Side-chain replacements in an antibody Fv against a YgjP-like metallopeptidase domain

A helical surface rich in lysine and arginine poses an awkward chemical problem: a binder has to cover its small nonpolar patches while accommodating the flexible, charged side chains around them. The site here was such a surface, on a YgjP-like metallopeptidase domain-containing protein from Bacteria candidate phyla. No experiment stands behind the structures or binding outcomes described; all were computed.

The target sequence was: MGFKENKEKALALITSRIAYFNKIYKYKYKKFAIKKQKTIWGSCSKKGNLNFNYKLIFLPTELLDYVIVHELCHLKEFNHSKKYWDLVEKAIPNYKILRKQARRFVIKSH

The starting Fv was: VH: DVKLVESGGGLVKLGGSLKLSCAASGFDFEYYIMSWVRQTPEKRLELVATIYGPSDDTYHPDTMKGRFTISRDNAKNTLYLQMSSLKSEDTALYYCARVGPGYSLEFDYWGQGTTLTVSS VL: DVVMTQTPLSLPVSLGDPASISCRSSQSLLLINGNTLLHWYLQKPGQSPKLLIYKASTRASGVPDKFSGSGSGTDFTLKISRVEAEDQGVYFCSQSLTVNYTFGGGTKLEIK

Co-folded model of the target and the binder:
């Protein structure tokens, strides 16, 4: 089955990886939500609400981590400035390669 | 140093209630997945409940639903287990356990446990 | 629920001999990404469980290399190359594939 079972798995995995990266960043967020979206892997609102596609659990671990860090860093820097990418680079030194790879992955329906 | 210390166990009558606590230190408690795992007198291990990060999303196995409630106070770095309608099969040593921040979600640290005895 | 079955339940071993413990799961613990969500814990007498092996074959920090895990899918083995007195206790396998973590029944290892 698709969304319901995989939502529980996504909640556990993404929570665990946010805990890992917050050893580096120590950012505060209110809550994240697991979404069933067709075209995006994650988002961060201007108010600091995080959203993650449940299909992240099917990505290679480097891409999963990249998406998580990408959205976490929006808690500090909303725009994709040099300052923002310097934050991403603290945890993901090869982010430029992973950014290109993330754009190429097709989100499949389950 | 990661440290987990459970407390609040004791002797309780059938149908009674008890709240367990787990004091956590040495890590950013509020972001970690935390669980209660119990060990029966026969030495079997069973998941009791799990709580996820600051959002307070929880999971309880079907056998625990409605009787046990996991919660956390992140300001106090404390995990809780509220137990009610206690049965004799709830007699066990109750462990607080942390889920590691990796991809495999194993329990990387366990407390020493606190004993619940349910008497008739 | 994923059922975890351990054998043997009791394992008397002579000091210095090897030991082998088997764990079987009712469904595959192998993820598409290659991770195998099978873990081993050791509970020494009077102590709480401690992580020994995770992901079927990766030793936890500080665990000596006499402990090795193997297997994939549904059949898993923990081996101890040379049993010493401090290795006594109950060994548990466990799965984290589902949010309802389940454990094997345990294997009590004793020096005979």
């Amino acid at each position: 089955m698709g969304f319901k079972e995989n939502k529980e798995k996504a909640l556990a995995l993404i929570t665990s990886r946010i805990a890992y990266f917050n050893k580096i960043y120590k950012y505060k967020y209110k809550k994240f939500a697991i979404k069933k979206q067709k075209t995006i892997w994650g988002s961060c609102s201007k108010k600091g609400n995080l959203n993650f596609n449940y299909k992240l659990i099917f990505l290679p671990t480097e891409l999963l981590d990249y998406v998580i860090v990408h959205e976490l860093c929006h808690l500090k820097e909303f725009n994709h400035s040099k300052k923002y990418w310097d934050l991403v680079e603290k945890a993901i030194p090869n982010y430029k390669i992973l950014r290109k790879q993330a754009r190429r992955f097709v989100i499949k329906s389950h | 140093d990661v440290k987990l210390v459970e407390s609040g166990g004791g002797l309780v009558k059938l149908g009674g209630s008890l709240k367990l606590s787990c004091a956590a230190s040495g890590f950013d408690f509020e972001y970690y997945i935390m669980s209660w795992v119990r060990q029966t007198p026969e030495k079997r291990l069973e998941l009791v409940a799990t709580i996820y990060g600051p959002s307070d999303d929880t999971y309880h196995p079907d056998t625990m639903k409605g009787r046990f409630t996991i919660s956390r106070d992140n300001a106090k770095n404390t995990l809780y287990l509220q137990m009610s309608s206690l049965k004799s099969e709830d007699t066990a040593l109750y462990y607080c356990a942390r889920v590691g921040p990796g991809y495999s979600l194993e329990f990387d640290y366990w407390g020493q446990g606190t004993t619940l005895t349910v008497s008739s | 629920d994923v059922v975890m079955t351990q054998t043997p339940l009791s394992l008397p071993v002579s000091l210095g001999d090897p030991a082998s413990i088997s764990c079987r799961s009712s469904q595959s613990l192998l993820l598409i990404n290659g991770n195998t969500l099978l873990h081993w814990y050791l509970q020494k007498p009077g102590q709480s469980p401690k992580l020994l092996i995770y992901k079927a074959s990766t030793r936890a920090s500080g665990v000596p290399d006499k402990f090795s895990g193997s297997g994939s899918g549904t059949d898993f083995t923990l081996k101890i190359s040379r049993v010493e007195a401090e290795d006594q206790g109950v060994y548990f396998c466990s799965q984290s594939l589902t949010v309802n973590y389940t454990f094997g029944g345990g294997t009590k290892l004793e020096i005979k």

Residues are numbered sequentially along each chain, not by an antibody scheme. Binder residues are marked VH or VL, and unmarked residues belong to the target.

In the starting model, VH did most of the touching. VH I33, VH Y52 and VH L105 gathered around A12 on a target helix, while VH Y31 and VH Y32 lay further along at A19. The CDR-H3 backbone hydrogen-bonded to S16 and R17, and VH Y103 reached toward a second helix. A script chose the replacements, and each mutant was built on and compared with the incumbent, the best design so far.

The first mutant, VH Y52Q in CDR-H2, was predicted to bind far more weakly than the starting design. The tyrosine had rested against L11 and A12, and a polar amide is probably a poor cover for these nonpolar side chains. The mutant could not be placed reliably on the target, so its contacts were unknown.

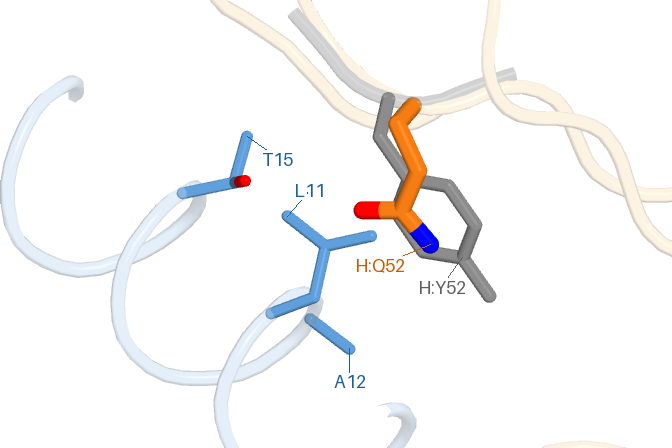
VH Y52Q is shown with target L11, A12 and T15, with the old side chain in gray, the new one in orange and target residues in blue. Throughout, dashed lines are the polar contacts of just the one model drawn; the discussion ignores those that don't recur across predictions.

VH Y32I, in CDR-H1, was computed to be strongly unfavorable. The original ring had lain against A19, and with isoleucine no trustworthy complex emerged. Since isoleucine is also hydrophobic, the reach or flat shape of the ring may have been what mattered. The starting design remained the incumbent.

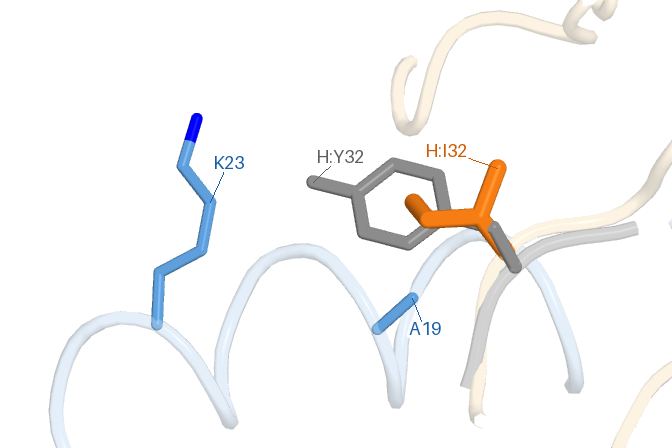
VH Y32I is shown with target A19 and K23.

The CDR-H2 replacement VH D56S was predicted to be beneficial, and the mutant became the incumbent. Neither aspartate nor serine made a persistent contact with the target, so the contacts did not explain the gain. An effect on the conformation of the loop was one possibility.

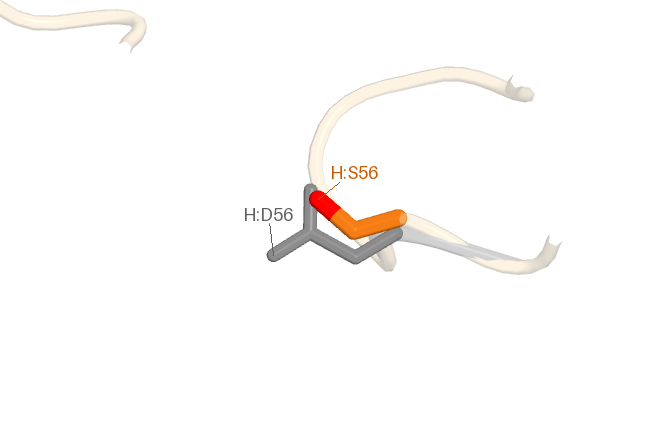
VH D56S is shown with no target residue near enough to be drawn.

With VH Y103R in CDR-H3, the Fv was predicted to bind much more weakly. Tyrosine had packed against L13, R17, T61, L64 and D65 and hydrogen-bonded to R17 and D65, whereas the arginine mutant had no dependable placement. Arginine might in principle have paired with D65, but a positive charge beside R17 and the leucines was probably a poor match.

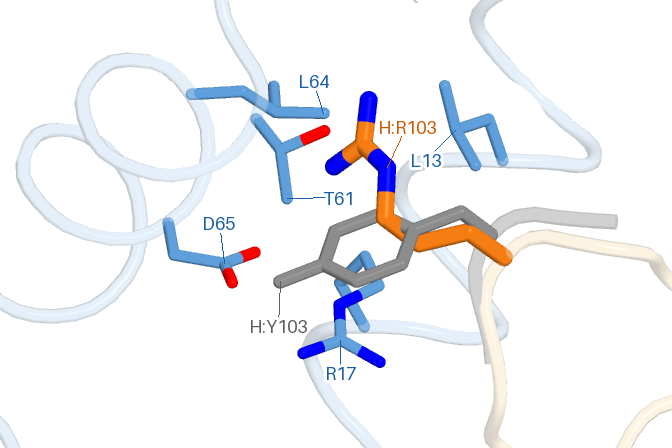
VH Y103R is shown with target L13, R17, T61, L64 and D65.

VH P101Y, in the same loop, was predicted to be strongly deleterious. Proline had nestled against A19 and Y20 while its backbone hydrogen-bonded to S16 and R17. Tyrosine kept those bonds and the Y20 contact, left A19, and added both packing and a hydrogen bond with K23. Elsewhere, VH S55 came away from K31. These exchanges hardly accounted for so large a penalty, which may have reflected the loss of proline's compactness and rigidity.

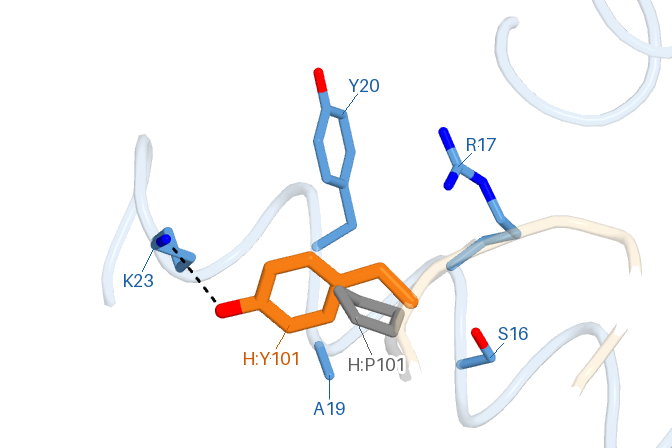
VH P101Y is shown with target S16, R17, A19, Y20 and K23.

Back in CDR-H2, VH Y52N was computed to be highly unfavorable. In place of a ring seated on L11 and A12, the calculation gave no credible bound arrangement. Asparagine and glutamine had now behaved alike despite their different lengths, suggesting that this patch needed a broad, largely nonpolar partner.

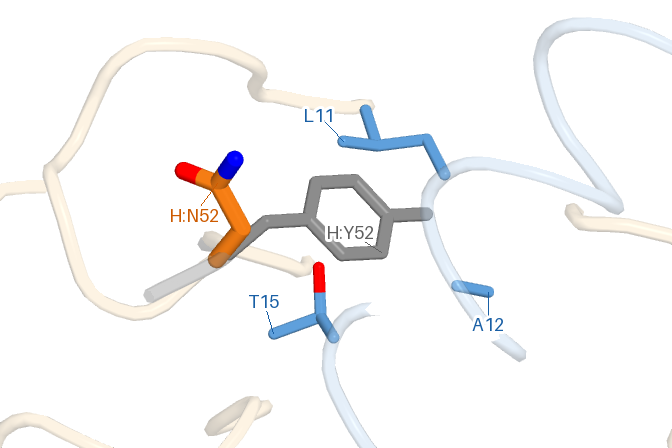
VH Y52N, laid onto the earlier design's pose, is shown with target L11, A12 and T15.

The CDR-H3 mutant VH G100R was predicted to bind far more weakly. Glycine had made a backbone hydrogen bond to S16, a residue that arginine only grazed, and neighboring VH P101 lost its backbone bonds to S16 and R17. The likely reading was that a bulky side chain kept the loop's main chain from approaching the helix.

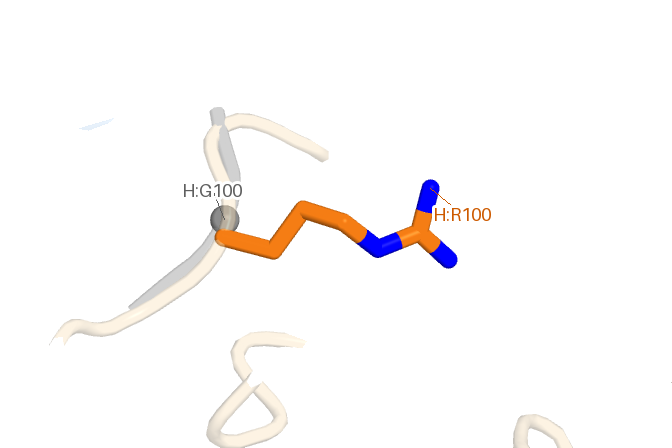
VH G100R is shown without target residues, none being close enough to draw.

In CDR-L1, VL N33I was predicted to be neutral. Asparagine had merely brushed T61, and isoleucine found no lasting partner, so there was apparently little to lose or gain. The incumbent still carried VH D56S alone.

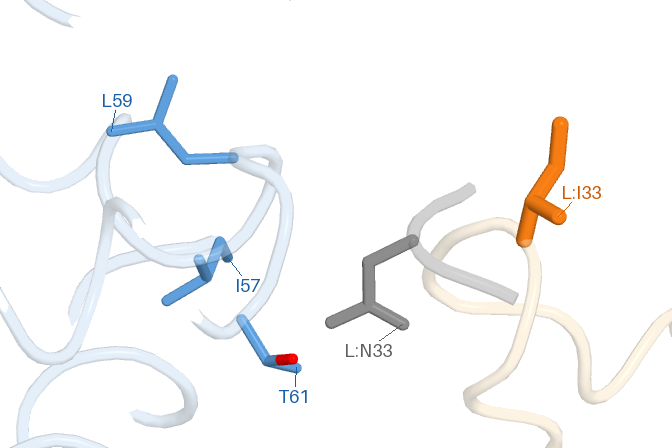
VL N33I is shown with target I57, L59 and T61.

VH Y103G was computed to be unfavorable. The tyrosine's packing and its hydrogen bonds to R17 and D65 gave way to a backbone bond with S16. Nearby, VH G102 switched its backbone bond from S16 to R17, VH L105 lost L13, and VH Y31 lost A19. Removing the side chain seemed both to uncover the patch and to let the loop shift.

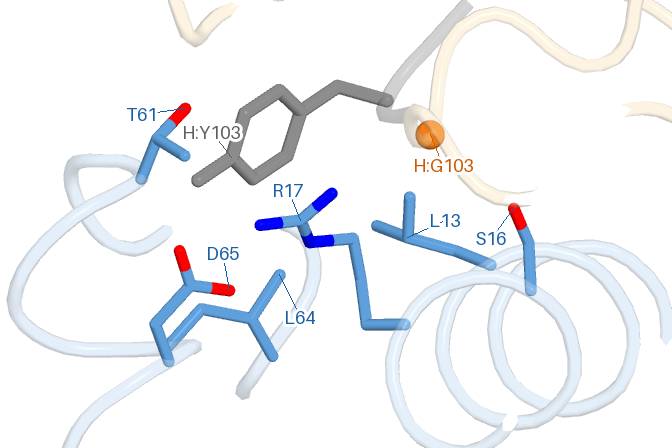
VH Y103G is shown with target L13, S16, R17, T61, L64 and D65.

At the same position, VH Y103I was predicted to be neutral and was not carried forward. Isoleucine still lay against L13, R17 and T61, but gave up L64, D65 and the hydrogen bonds. The salt bridge from VH E30 to K28 and the contact of VH Y31 with A19 also disappeared. This suggested that nonpolar packing could suffice here, and that tyrosine's hydrogen bonds were worth less than they looked.

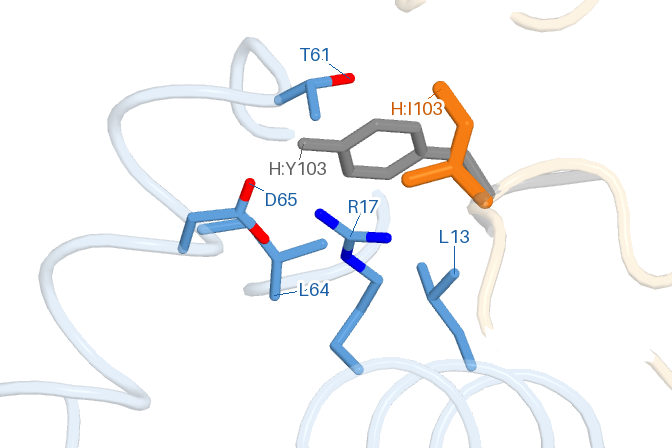
VH Y103I is shown with target L13, R17, T61, L64 and D65.

The CDR-L3 mutant VL V99A was predicted to bind more weakly, so valine stayed. Both residues touched E8, leaving no lost partner to explain the result. Valine's additional methyl groups may simply have covered more of the glutamate's aliphatic stem.

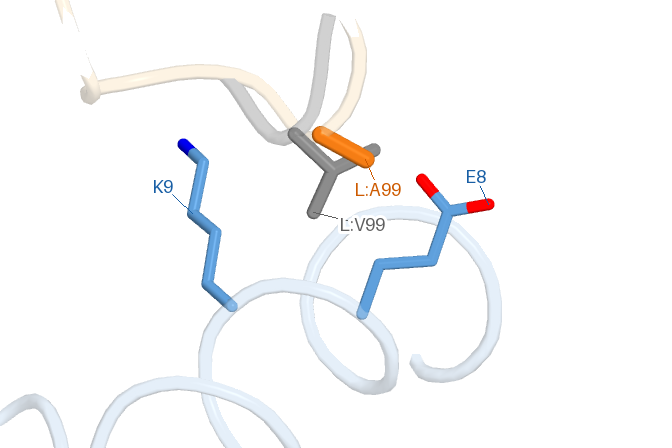
VL V99A is shown with target E8 and K9.

VH Y103P was computed to be favorable and joined VH D56S in the incumbent. Of the tyrosine's interactions, proline retained only packing against R17 and T61. VH P54 gained a contact with K30, while VH E30 lost its salt bridge to K28 and VH Y31 left A19. Those losses had also accompanied isoleucine, so they were unlikely to explain the gain. More plausibly, proline supplied some nonpolar surface while stiffening CDR-H3 in a useful shape. That would fit the whole series, with isoleucine offering the surface alone, glycine neither property, and arginine an unwelcome charge.

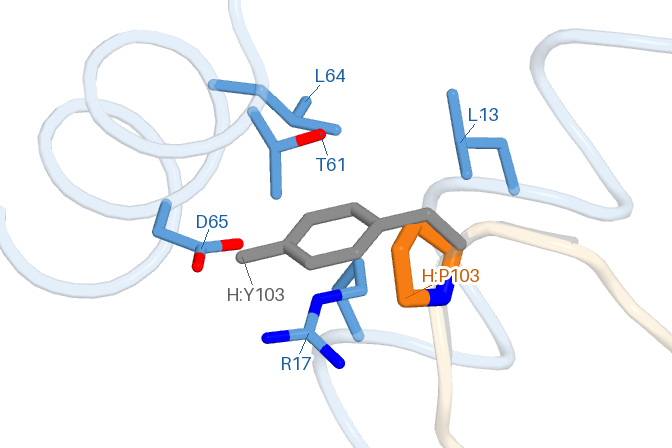
VH Y103P is shown with target L13, R17, T61, L64 and D65.

With VL L37D in CDR-L1, the Fv was predicted to bind more tightly, and this mutant became the incumbent. Leucine had made no consistent target contact, whereas aspartate formed a salt bridge with K9. Around it, VH L105 now leaned on K9, VH Y59 met E8, and VL N33 hydrogen-bonded to the backbone of I57. Giving the lysine a countercharge probably helped both chains settle against this end of the site.

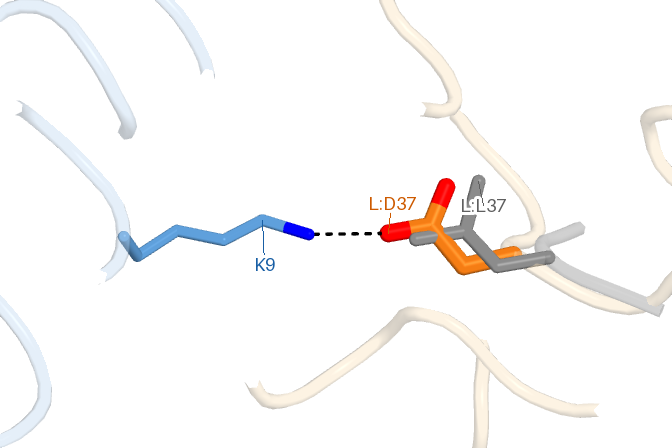
VL L37D is shown with target K9.

VL N33H was predicted to be neutral, leaving the incumbent unchanged. Histidine exchanged the asparagine's new hydrogen bond to the I57 backbone for packing against P60. The trade appeared roughly even, in keeping with the earlier tolerance of isoleucine here.

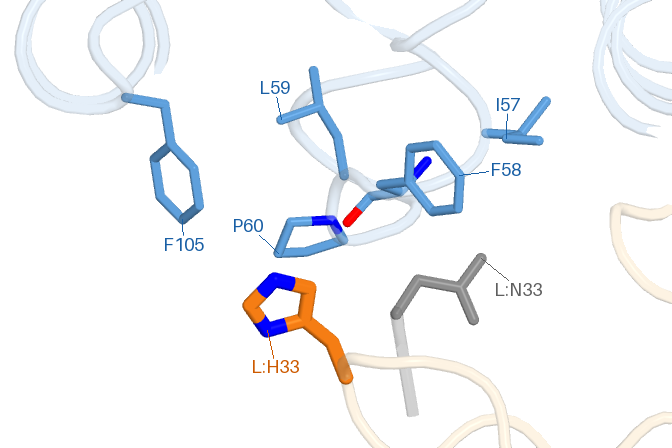
VL N33H is shown with target I57, F58, L59, P60 and F105.

Next door, the mutant VL I32L was predicted to bind about as tightly as the incumbent and was not retained. Leucine rested on F58 just as isoleucine had. VL N33 picked up contacts with F58 and L59, while VH P101 lost A19. Either aliphatic isomer seemed an adequate partner for the phenyl ring.

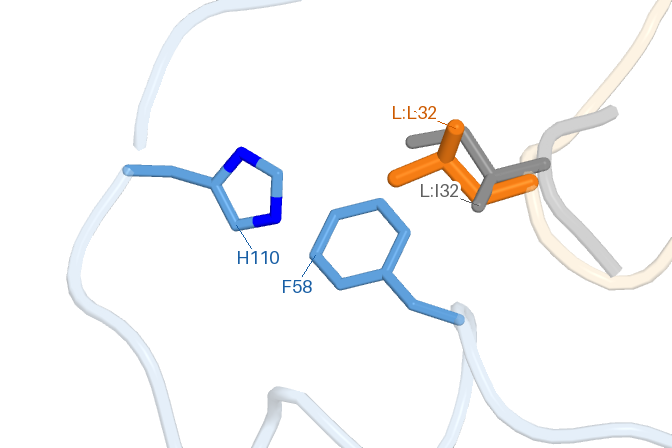
VL I32L is shown with target F58 and H110.

The best design overall combined VH D56S, VH Y103P and VL L37D. It was predicted to bind far more tightly than the start, and its interface was modelled with confidence.

Its sequence was: VH: DVKLVESGGGLVKLGGSLKLSCAASGFDFEYYIMSWVRQTPEKRLELVATIYGPSSDTYHPDTMKGRFTISRDNAKNTLYLQMSSLKSEDTALYYCARVGPGPSLEFDYWGQGTTLTVSS VL: DVVMTQTPLSLPVSLGDPASISCRSSQSLLLINGNTDLHWYLQKPGQSPKLLIYKASTRASGVPDKFSGSGSGTDFTLKISRVEAEDQGVYFCSQSLTVNYTFGGGTKLEIK

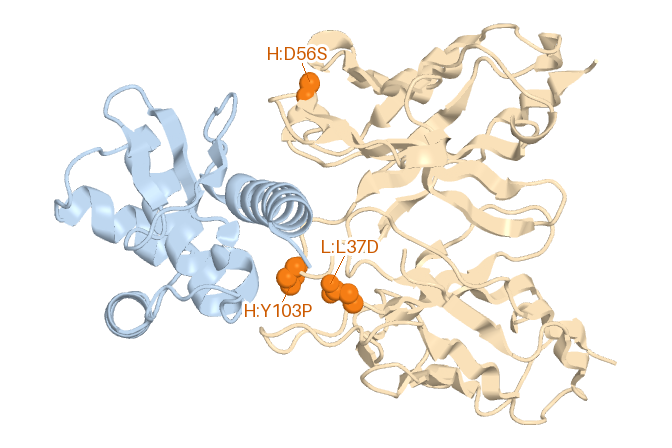
The whole final complex is shown with the target in pale blue, the binder in pale orange and the side chains that differ from the start as orange spheres.

Taken together, the predictions favored a binder that followed the target helix from E8 to Y20, with a close, rather rigid CDR-H3 backbone against S16 and R17. That meant keeping VH G100 and VH P101 and placing a nonpolar residue, preferably proline, at VH 103. On either side they favored the aromatic rings of VH Y52 over L11 and A12 and of VH Y32 over A19. From VL they favored a carboxylate at position 37 to meet K9, and valine over alanine at position 99 against E8. Serine was preferred to aspartate at VH 56 for no evident contact reason, while VL 32 and VL 33 tolerated the alternatives tried. The changes the predictions advised against were amides at VH 52, isoleucine at VH 32, bulky side chains at VH 100 or VH 101, and either a positive charge or no side chain at VH 103.